The target is a SinR-like protein from Enterobacterales, and the sequence used here, which may be only one domain of it, is: MARYIITYDLVNRKDYGPLIERIKKYRKWAHPLESVWIVMTDDSATKIRDDLKNCLDNDDKVLVMKTTQGASWSGLNNNVSEWIKNNPAS
The starting binder was a nanobody (VHH), with residues numbered sequentially along the chain as shown: EVQLVESGGGLVQPGGSLRLSCAASGVTGRITLMGWFRQAPGKGREFVATHSDISGRRRTNYADSVKGRFTISRDNAGNSVYLQMNSLRAEDTAVYYCLFHVFYSGVGRADVSYWGQGTQVTVSS

The predicted pose of the binder on its target:
Amino acid sequence: MARYIITYDLVNRKDYGPLIERIKKYRKWAHPLESVWIVMTDDSATKIRDDLKNCLDNDDKVLVMKTTQGASWSGLNNNVSEWIKNNPAS
Amino acid sequence: EVQLVESGGGLVQPGGSLRLSCAASGVTGRITLMGWFRQAPGKGREFVATHSDISGRRRTNYADSVKGRFTISRDNAGNSVYLQMNSLRAEDTAVYYCLFHVFYSGVGRADVSYWGQGTQVTVSS
């Protein structure tokens, strides 16, 4: 499995509940910030993006980026902090 | 338990006004979106208006069919959303649903969409 950051900027008027439910279908995920998710998957960044685009409007923005091992954070809750520690990049 | 309670629907003549309210209780996360959708008989649910605040980026959006006539607003506490509907037309007749999205930071509890039960708006001469 690889570790990915997913971030988005939702511009239009659509209910974004379907996007959230699609991301939650990844078996391992964390939601550290309002528009930022971290997921573990064997899917490629391109496949993740394509799957999420089915839940987005044409003017929404999404970025999917594979992470390296190093991470640093401040102000996250303890559950998210422990999740990141326990789910390193391969 | 999160509950959304809608009010303010009713029967009104064309050209009249109504104000819808939706109050959320039991919310422990951050409300990132409040909005209104409607469903006319025999049709799908359609977008009416939203107010969102995601990571400090605030947006207000309206369906083209209601621009200039409807105004979405919220109270300062952020747990209630309103829809002021002016210059009502027969085609505005629908059940109106409120929608809240709530952000929960975490690993087992993420953003949740909450819908109200709906309130009927009927515009008839």
Every structure and every verdict on binding below was computed from a modelled interface, not measured at the bench.

The first trial made the mutation p.Leu33Val in CDR1 of the starting design, which served as the first working design. Leu33 had packed against the target's Tyr16. Predicted outcome: no real change in affinity, so the working design was kept as it was. Val33 made no lasting contact with the target, and two neighbours in CDR3, Leu99 and His101, lost their contacts with the target's Asp15. The likely inference is that Leu33 had contributed little through its contact with Tyr16, which a shorter side chain could give up cheaply.

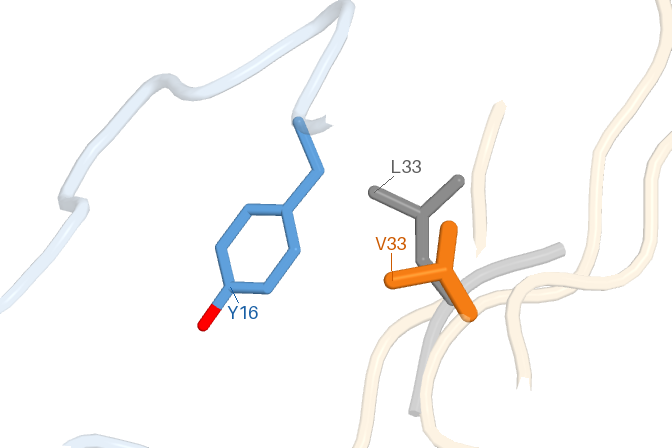
Close-up of p.Leu33Val near the target's Tyr16, with the old side chain in gray, the new one in orange and the target's residues in blue. Dashes in these pictures mark polar contacts in a single prediction; the text goes by what most predictions agree on, which may be fewer bonds.

The second trial introduced p.Phe103Asp in CDR3. Phe103 had lain against the target's His31, Leu33 and Glu34. What the mutation did, by prediction, was reduce binding severely, and it was not carried forward. The model could not place Asp103 reliably. A plausible reason is that a small, negatively charged side chain replaced a large aromatic one beside a leucine and a glutamate, losing nonpolar contact and adding like charge.

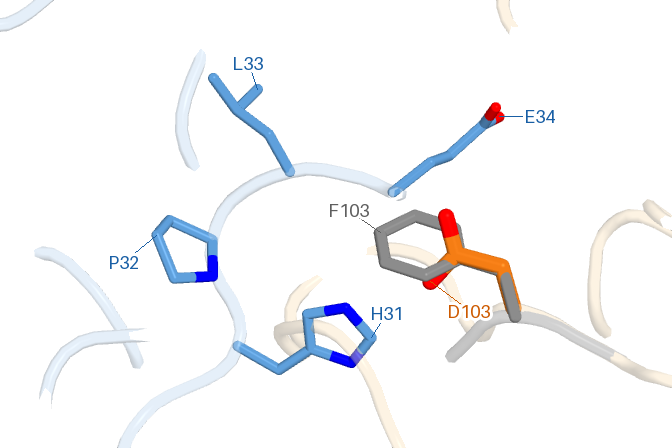
Close-up of p.Phe103Asp, laid onto the earlier design's pose, with the target's His31, Pro32, Leu33 and Glu34.

The third trial carried p.Ser55Gly in CDR2. Ser55 had hydrogen-bonded to the target's Glu34 through its own backbone. Relative to the working design, the mutation was predicted to make the interaction neither stronger nor weaker, and Ser55 stayed. Gly55 kept the same backbone hydrogen bond. Since that bond does not depend on the side chain, removing the serine's hydroxyl group probably cost little.

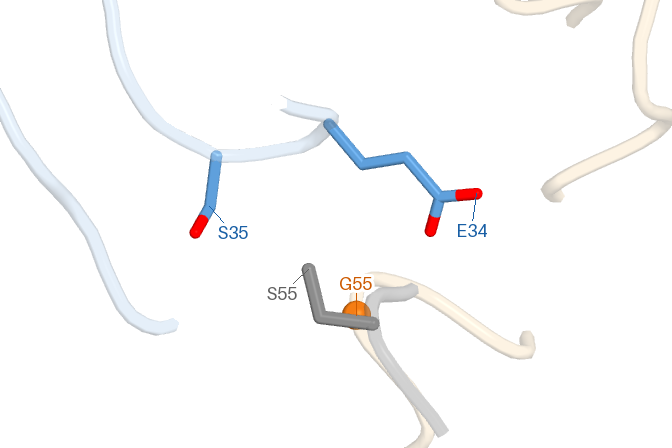
Close-up of p.Ser55Gly with the target's Glu34 and Ser35.

In the fourth trial the mutation was p.Asp111Tyr, in CDR3. Asp111 had packed on the target's Ile20 and both touched and hydrogen-bonded to His31. With tyrosine there, the binder was expected to bind the target less avidly, and the working design did not change. No trustworthy placement of Tyr111 emerged, so its contacts are unknown. The mutation removed a negative charge and added considerable bulk; either could account for the loss, and this trial cannot separate them.

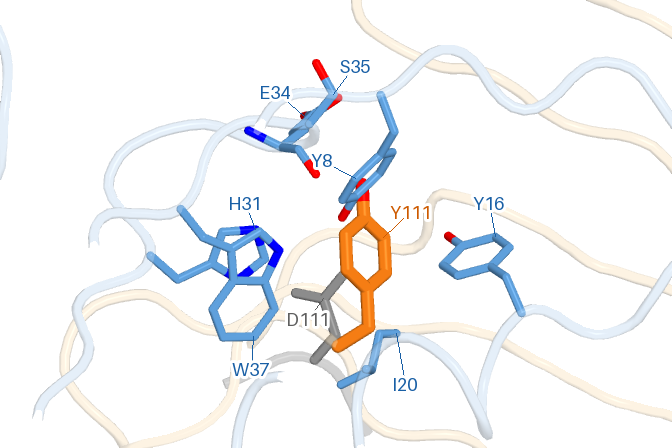
Close-up of p.Asp111Tyr, laid onto the earlier design's pose, with the target's Tyr8, Tyr16, Ile20, His31, Glu34, Ser35 and Trp37.

The fifth trial tested p.Ser105Arg, also in CDR3. The side chain of Ser105 had hydrogen-bonded to the backbone of the target's His31 and Pro32, while its backbone had bonded to Asn77. With arginine, the predicted association with the target seemed to deteriorate, and Ser105 was retained. Arg105 could not be positioned with confidence. Arginine is far larger than serine and carries a charge, so it may simply not have suited the space that serine occupied.

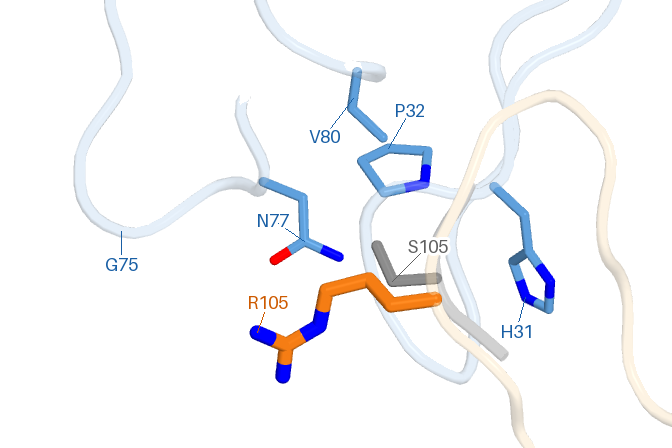
Close-up of p.Ser105Arg with the target's His31, Pro32, Gly75, Asn77 and Val80.

The sixth trial returned to position 103 with p.Phe103Glu, again replacing the aromatic ring that rested on the target's His31, Leu33 and Glu34. Predicted outcome: a large loss of affinity, with the working design unchanged. The pose of Glu103 was too uncertain to read. Glutamate is longer than aspartate but shares its negative charge and lacks an aromatic ring, so the explanation suggested for p.Phe103Asp fits here too.

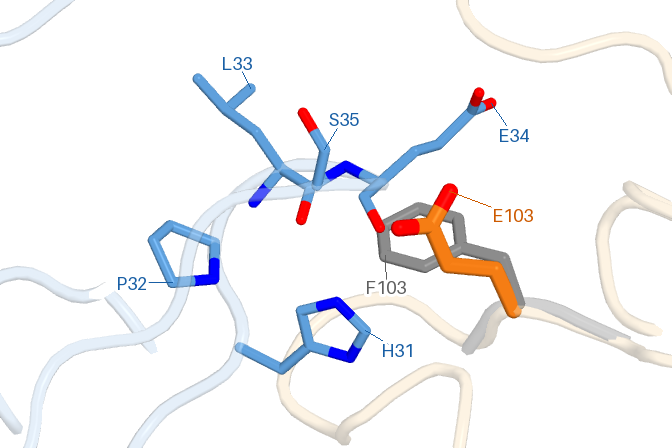
Close-up of p.Phe103Glu, laid onto the earlier design's pose, with the target's His31, Pro32, Leu33, Glu34 and Ser35.

The seventh trial combined two mutations, p.Leu33Trp in CDR1 and p.Gly106Ala in CDR3. Leu33 had touched the target's Tyr16, and Gly106 had paired with His31, backbone to backbone. What the pair did, according to the model, was weaken binding, and neither mutation was kept. Neither new residue had a dependable pose. Both substitutions added bulk, which may have been poorly accommodated, but the trial does not show which one was responsible.

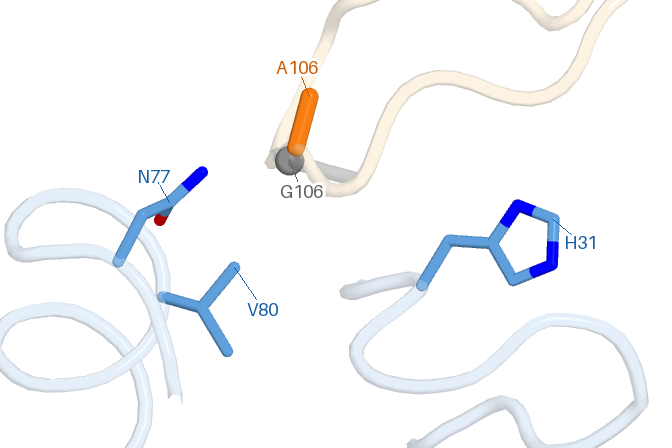
Close-up of p.Gly106Ala with the target's His31, Asn77 and Val80.

The eighth trial made p.Ser105Gly, at the position where serine hydrogen-bonded to the target's His31, Pro32 and Asn77. Relative to the working design, the interaction was predicted to be about equally strong, and serine remained. Gly105 only grazed His31 and Asn77, and the hydrogen bonds were gone. Those bonds were therefore probably worth little overall. Seen beside p.Ser105Arg, the result suggests that a small residue at this position matters more than a polar one.

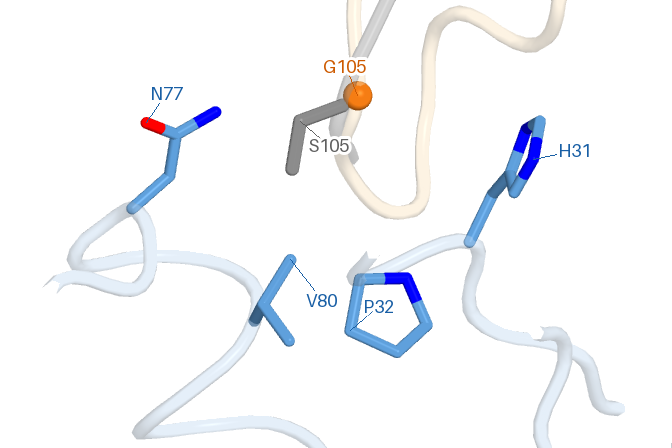
Close-up of p.Ser105Gly with the target's His31, Pro32, Asn77 and Val80.

The ninth trial carried p.Thr32Ser in CDR1. Thr32 had hydrogen-bonded to the target's Tyr16 and packed on Glu34. With serine, the binder was predicted to hold the target less avidly, and the mutation was dropped. The modelled position of Ser32 was not reliable. Serine keeps threonine's hydroxyl group but lacks its methyl group, so the loss hints that the methyl group was useful.

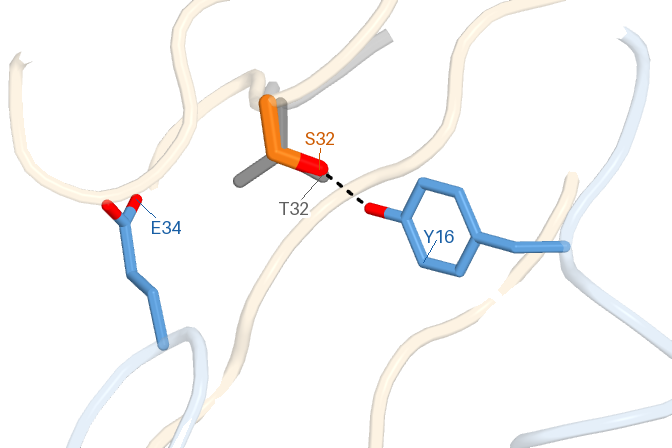
Close-up of p.Thr32Ser with the target's Tyr16 and Glu34.

The tenth trial joined p.Tyr104Val and p.Ala110Ser, both in CDR3. Tyr104 had made only slight contact with the target's His31, whereas Ala110 had sat against Lys24, Trp29 and Trp37. With both mutations, the predicted association seemed to deteriorate badly, and the working design stood. Neither replacement could be placed with confidence. One possible cause is the polar hydroxyl group that serine brought close to two tryptophans, but the mutations were not separated and the blame cannot be assigned.

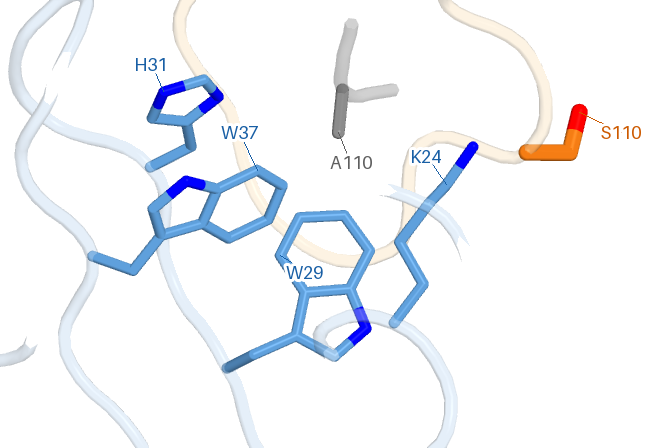
Close-up of p.Ala110Ser, laid onto the earlier design's pose, with the target's Lys24, Trp29, His31 and Trp37.

The eleventh trial made p.Arg59Tyr in CDR2. Arg59 had formed a salt bridge with the target's Asp9, hydrogen-bonded to the backbone of Leu10 and packed on Val11. Predicted outcome: a gain of affinity, and Tyr59 entered the working design. The tyrosine hydrogen-bonded to Asp9 and packed on Leu10, Val11 and Asn12, while the binder's Ile54 gained contact with Leu10. The broader packing of an aromatic ring may have outweighed the lost salt bridge.

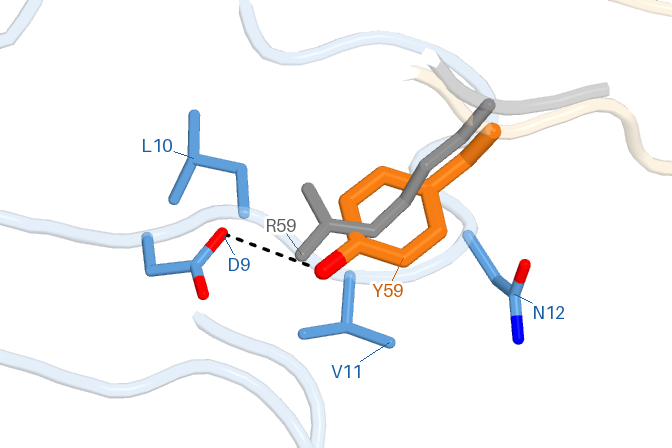
Close-up of p.Arg59Tyr with the target's Asp9, Leu10, Val11 and Asn12.

The twelfth trial paired p.Thr32Val with p.Leu33Met in CDR1. Thr32 had hydrogen-bonded to the target's Tyr16 and packed on Glu34; Leu33 had touched Tyr16. What the pair did, by prediction, was boost binding, and both mutations were carried forward. Val32 still packed on Glu34 without the hydrogen bond, and Met33 reached Asn12. Nearby, the binder's Phe47 moved from Lys14 to Arg13, Phe37 took up Lys14, and Thr50 shifted its hydrogen bond from the backbone of Arg13 to that of Asn12. Longer, flexible methionine may have helped by extending the contact, but the two mutations' shares cannot be told apart.

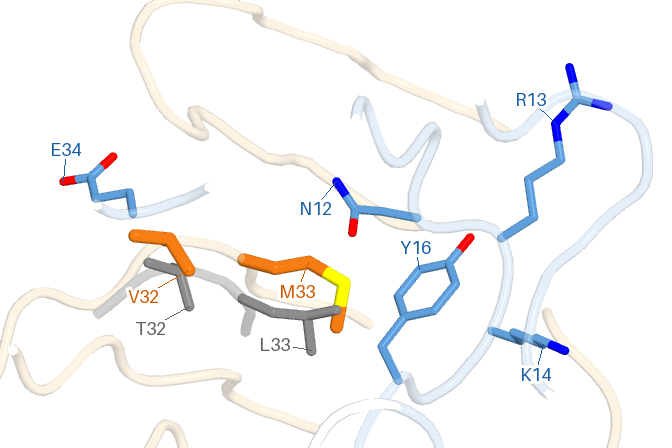
Close-up of p.Thr32Val and p.Leu33Met with the target's Asn12, Arg13, Lys14, Tyr16 and Glu34.

The thirteenth trial put asparagine at two CDR3 positions, p.Leu99Asn and p.Asp111Asn. Leu99 had packed on the target's Asp15; Asp111 had packed on Ile20 and hydrogen-bonded to His31. Relative to the working design, the pair was predicted to make the interaction weaker, and neither was adopted. Asn99 lost its steady contact, yet Asn111 bonded to both Tyr16 and His31. Met33 left Asn12 for Arg13 and Tyr16, and Phe37 and Phe47 lost their contacts with Lys14 and Arg13. The loss of aspartate's negative charge may have contributed, although the trial does not isolate it.

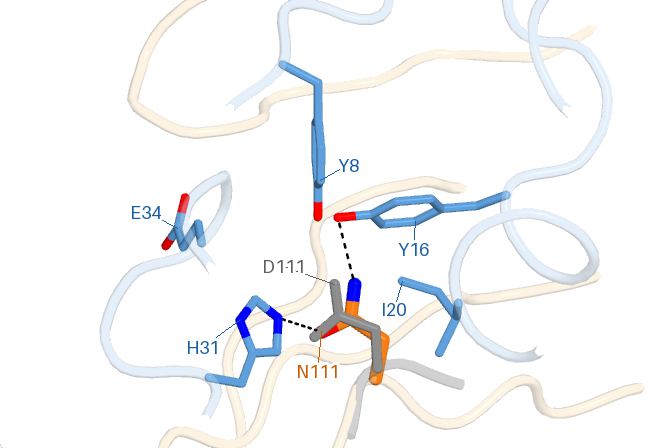
Close-up of p.Asp111Asn with the target's Tyr8, Tyr16, Ile20, His31 and Glu34.

The fourteenth trial brought together p.Ile54Thr in CDR2 with p.Tyr104Val and p.Ser113Tyr in CDR3. Ile54 had packed on the target's Glu34, Tyr104 had brushed His31, and Ser113 had hydrogen-bonded to Asp15. With all three, the binder was expected to bind far less avidly, and the working design was left alone. Thr54 and Val104 kept their predecessors' contacts, while Tyr113 exchanged Asp15 for the backbone of Gly17. Met33 also lost Asn12. These modest shifts do not explain so large a predicted drop, nor do they single out one mutation.

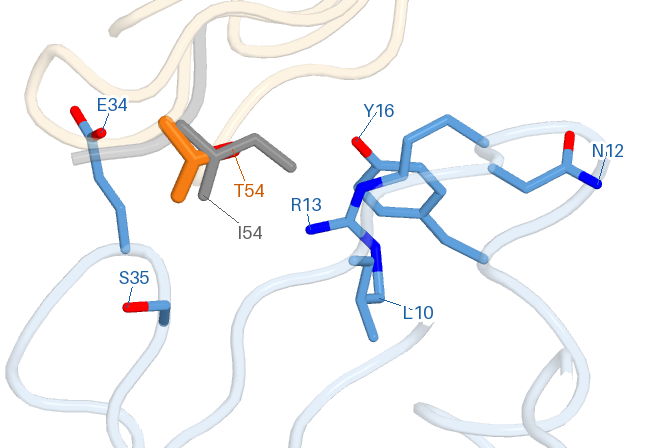
Close-up of p.Ile54Thr with the target's Leu10, Asn12, Arg13, Tyr16, Glu34 and Ser35.

The fifteenth trial combined p.Thr50Leu in CDR2 with p.Ser105Met and p.Asp111Phe in CDR3. Thr50 had packed on the target's Asn12 and hydrogen-bonded to its backbone, Ser105 had bonded to the backbone of His31 and Pro32, and Asp111 had engaged Ile20 and His31. The predicted association seemed to deteriorate sharply, and nothing was carried forward. None of the new side chains had a trustworthy pose. All three replaced a polar or charged residue with a larger nonpolar one, a plausible but undivided cause.

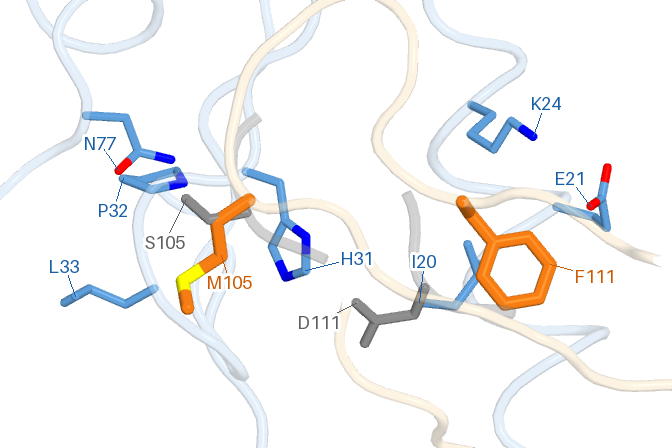
Close-up of p.Ser105Met and p.Asp111Phe with the target's Ile20, Glu21, Lys24, His31, Pro32, Leu33 and Asn77.

The sixteenth trial grouped p.Thr50Val and p.Ser55Lys in CDR2 with p.Tyr104Phe in CDR3. Thr50 had held Asn12 of the target, Ser55 had bonded to Glu34 and Ser35, and Tyr104 had lightly met His31. Predicted outcome: a large loss of affinity, with the working design retained. Val50 kept packing on Asn12 without the hydrogen bond, and Phe104 touched His31 as lightly as before. Lys55 gained a salt bridge with Asp9, but the binder's Arg57 lost its packing there, Ser52 left Asn12 and Ile54 left Glu34. The new salt bridge evidently did not compensate in the model; which mutation did the harm is unclear.

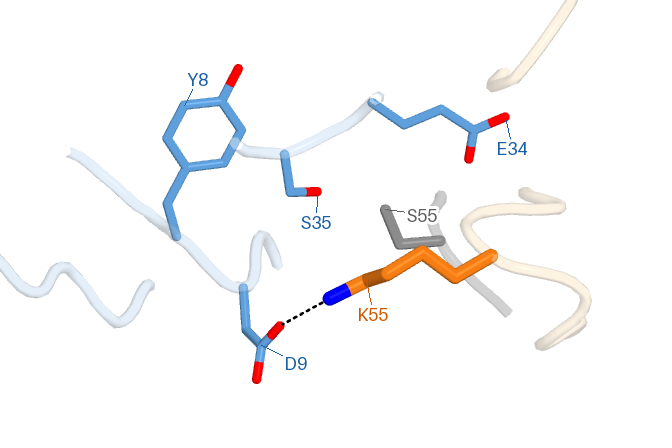
Close-up of p.Ser55Lys with the target's Tyr8, Asp9, Glu34 and Ser35.

The seventeenth trial united p.Ser55Gly and p.Arg57Tyr in CDR2 with p.Leu99Phe in CDR3. Ser55 had bonded to the target's Glu34 and Ser35; Arg57 had formed a salt bridge with Asp9 and hydrogen bonds to Ser35 and the backbone of Tyr8; Leu99 had packed on Asp15. What the trio did, in the model's estimate, was cut binding heavily, so it was rejected. Gly55 kept its backbone bond to Glu34 and Phe99 still met Asp15, but Tyr57 made no steady contact and Tyr59 lost its hold on Asp9. Losing arginine's positive charge opposite Asp9 is a likely contributor, though not an isolated one.

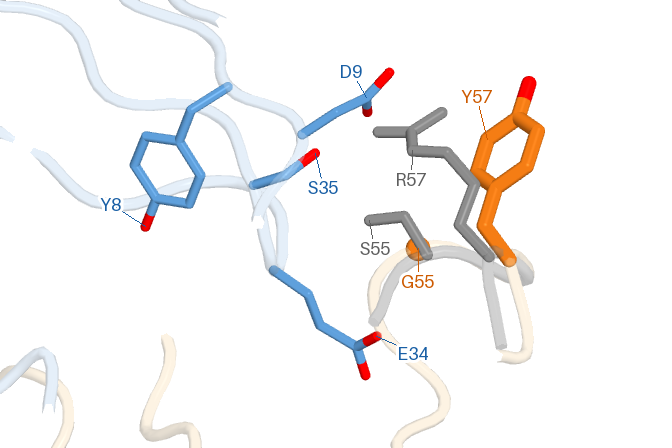
Close-up of p.Ser55Gly and p.Arg57Tyr with the target's Tyr8, Asp9, Glu34 and Ser35.

The eighteenth trial made the single mutation p.Ile54Tyr in CDR2, where isoleucine had packed on the target's Glu34. Relative to the working design, it was predicted to make the interaction stronger, and Tyr54 was carried forward. The tyrosine also packed on Glu34. Beside it, the side chain of Ser55 switched its hydrogen bond from Ser35 to Glu34, while Tyr59 lost its packing on Asp9. The larger aromatic surface may have helped, but the listed contacts changed too little to settle the matter.

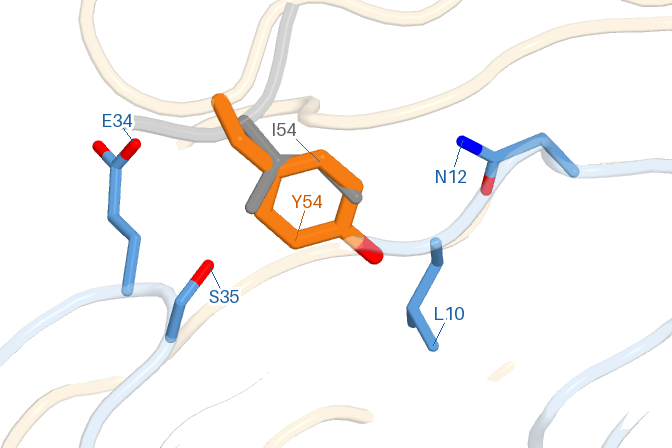
Close-up of p.Ile54Tyr with the target's Leu10, Asn12, Glu34 and Ser35.

The nineteenth trial changed three CDR2 residues at once: p.Asp53Ser, p.Ser55Asn and p.Tyr59Arg. Asp53 had come only marginally near the target's Glu34, Ser55 had hydrogen-bonded to Glu34 through both backbone and side chain, and Tyr59 had by then kept only a faint contact with Leu10. With these mutations, the binder was predicted to bind more avidly, and all three were kept. Arg59 restored the salt bridge with Asp9 and the hydrogen bond to the backbone of Leu10. Asn55 kept the backbone bond to Glu34 and added one to Ser35, while Ser53 touched Glu34 as lightly as aspartate had. Opposite charge at Asp9, and one less negative charge near Glu34, offer a reasonable joint explanation.

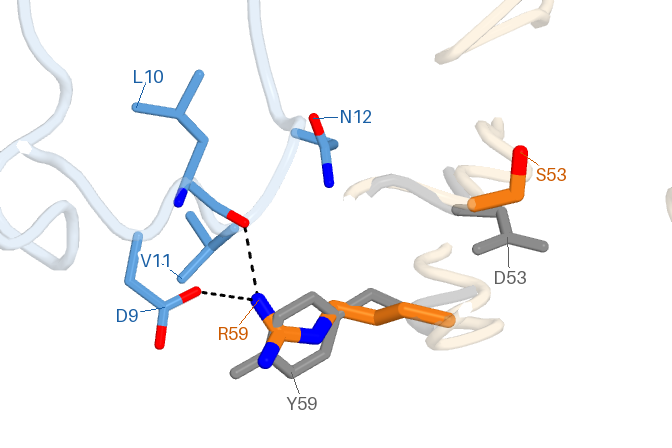
Close-up of p.Asp53Ser and p.Tyr59Arg with the target's Asp9, Leu10, Val11 and Asn12.

The design that emerged from the nineteenth trial was the best overall, and its predicted binding was far better than that of the starting design. It differs from the start by p.Thr32Val, p.Leu33Met, p.Asp53Ser, p.Ile54Tyr and p.Ser55Asn, with position 59 back to its original arginine: EVQLVESGGGLVQPGGSLRLSCAASGVTGRIVMMGWFRQAPGKGREFVATHSSYNGRRRTNYADSVKGRFTISRDNAGNSVYLQMNSLRAEDTAVYYCLFHVFYSGVGRADVSYWGQGTQVTVSS

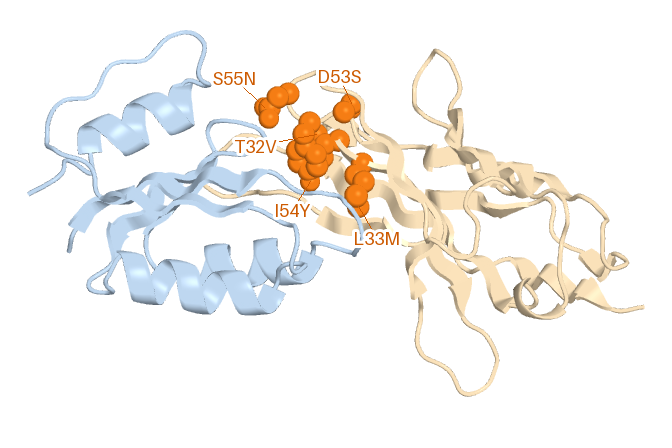
The whole final complex, with the target in pale blue, the binder in pale orange and the side chains that differ from the start as orange spheres.

Taken together, the predictions favor a binder that meets this target with nonpolar surface in some places and well-placed charge in others. In CDR3, position 103 calls for a large aromatic residue against His31, Leu33 and Glu34; both acids were heavily penalized there. Position 105 should stay small, since glycine matched serine while arginine did worse. Position 111 is best left as aspartate: tyrosine alone was unfavorable, and asparagine and phenylalanine appeared only in losing combinations. Ala110, against Trp29 and Trp37, and Gly106, paired with His31, also seem best kept, although each was changed only alongside another residue. Val107, which packs on Ala30, Val80 and Trp83, was never varied.

In CDR1, the predictions favor valine at 32 and methionine at 33, a pair supported only jointly; serine at 32 was unfavorable. Arg30, untested, forms a salt bridge with Glu34.

In CDR2, tyrosine is favored at 54. Position 55 bonds to Glu34 through its backbone and tolerated glycine, while asparagine succeeded only within a group. Asp9 rewards a partner: Arg57 seems worth keeping, and position 59 accepted tyrosine in one setting and arginine in another, so its best residue depends on its neighbours. Thr50 also seems worth retaining, with the doubt that its replacements were never tested alone.

What to avoid, on this evidence, is negative charge near Glu34, bulk at position 105, and the loss of positive charge facing Asp9 without a substitute contact.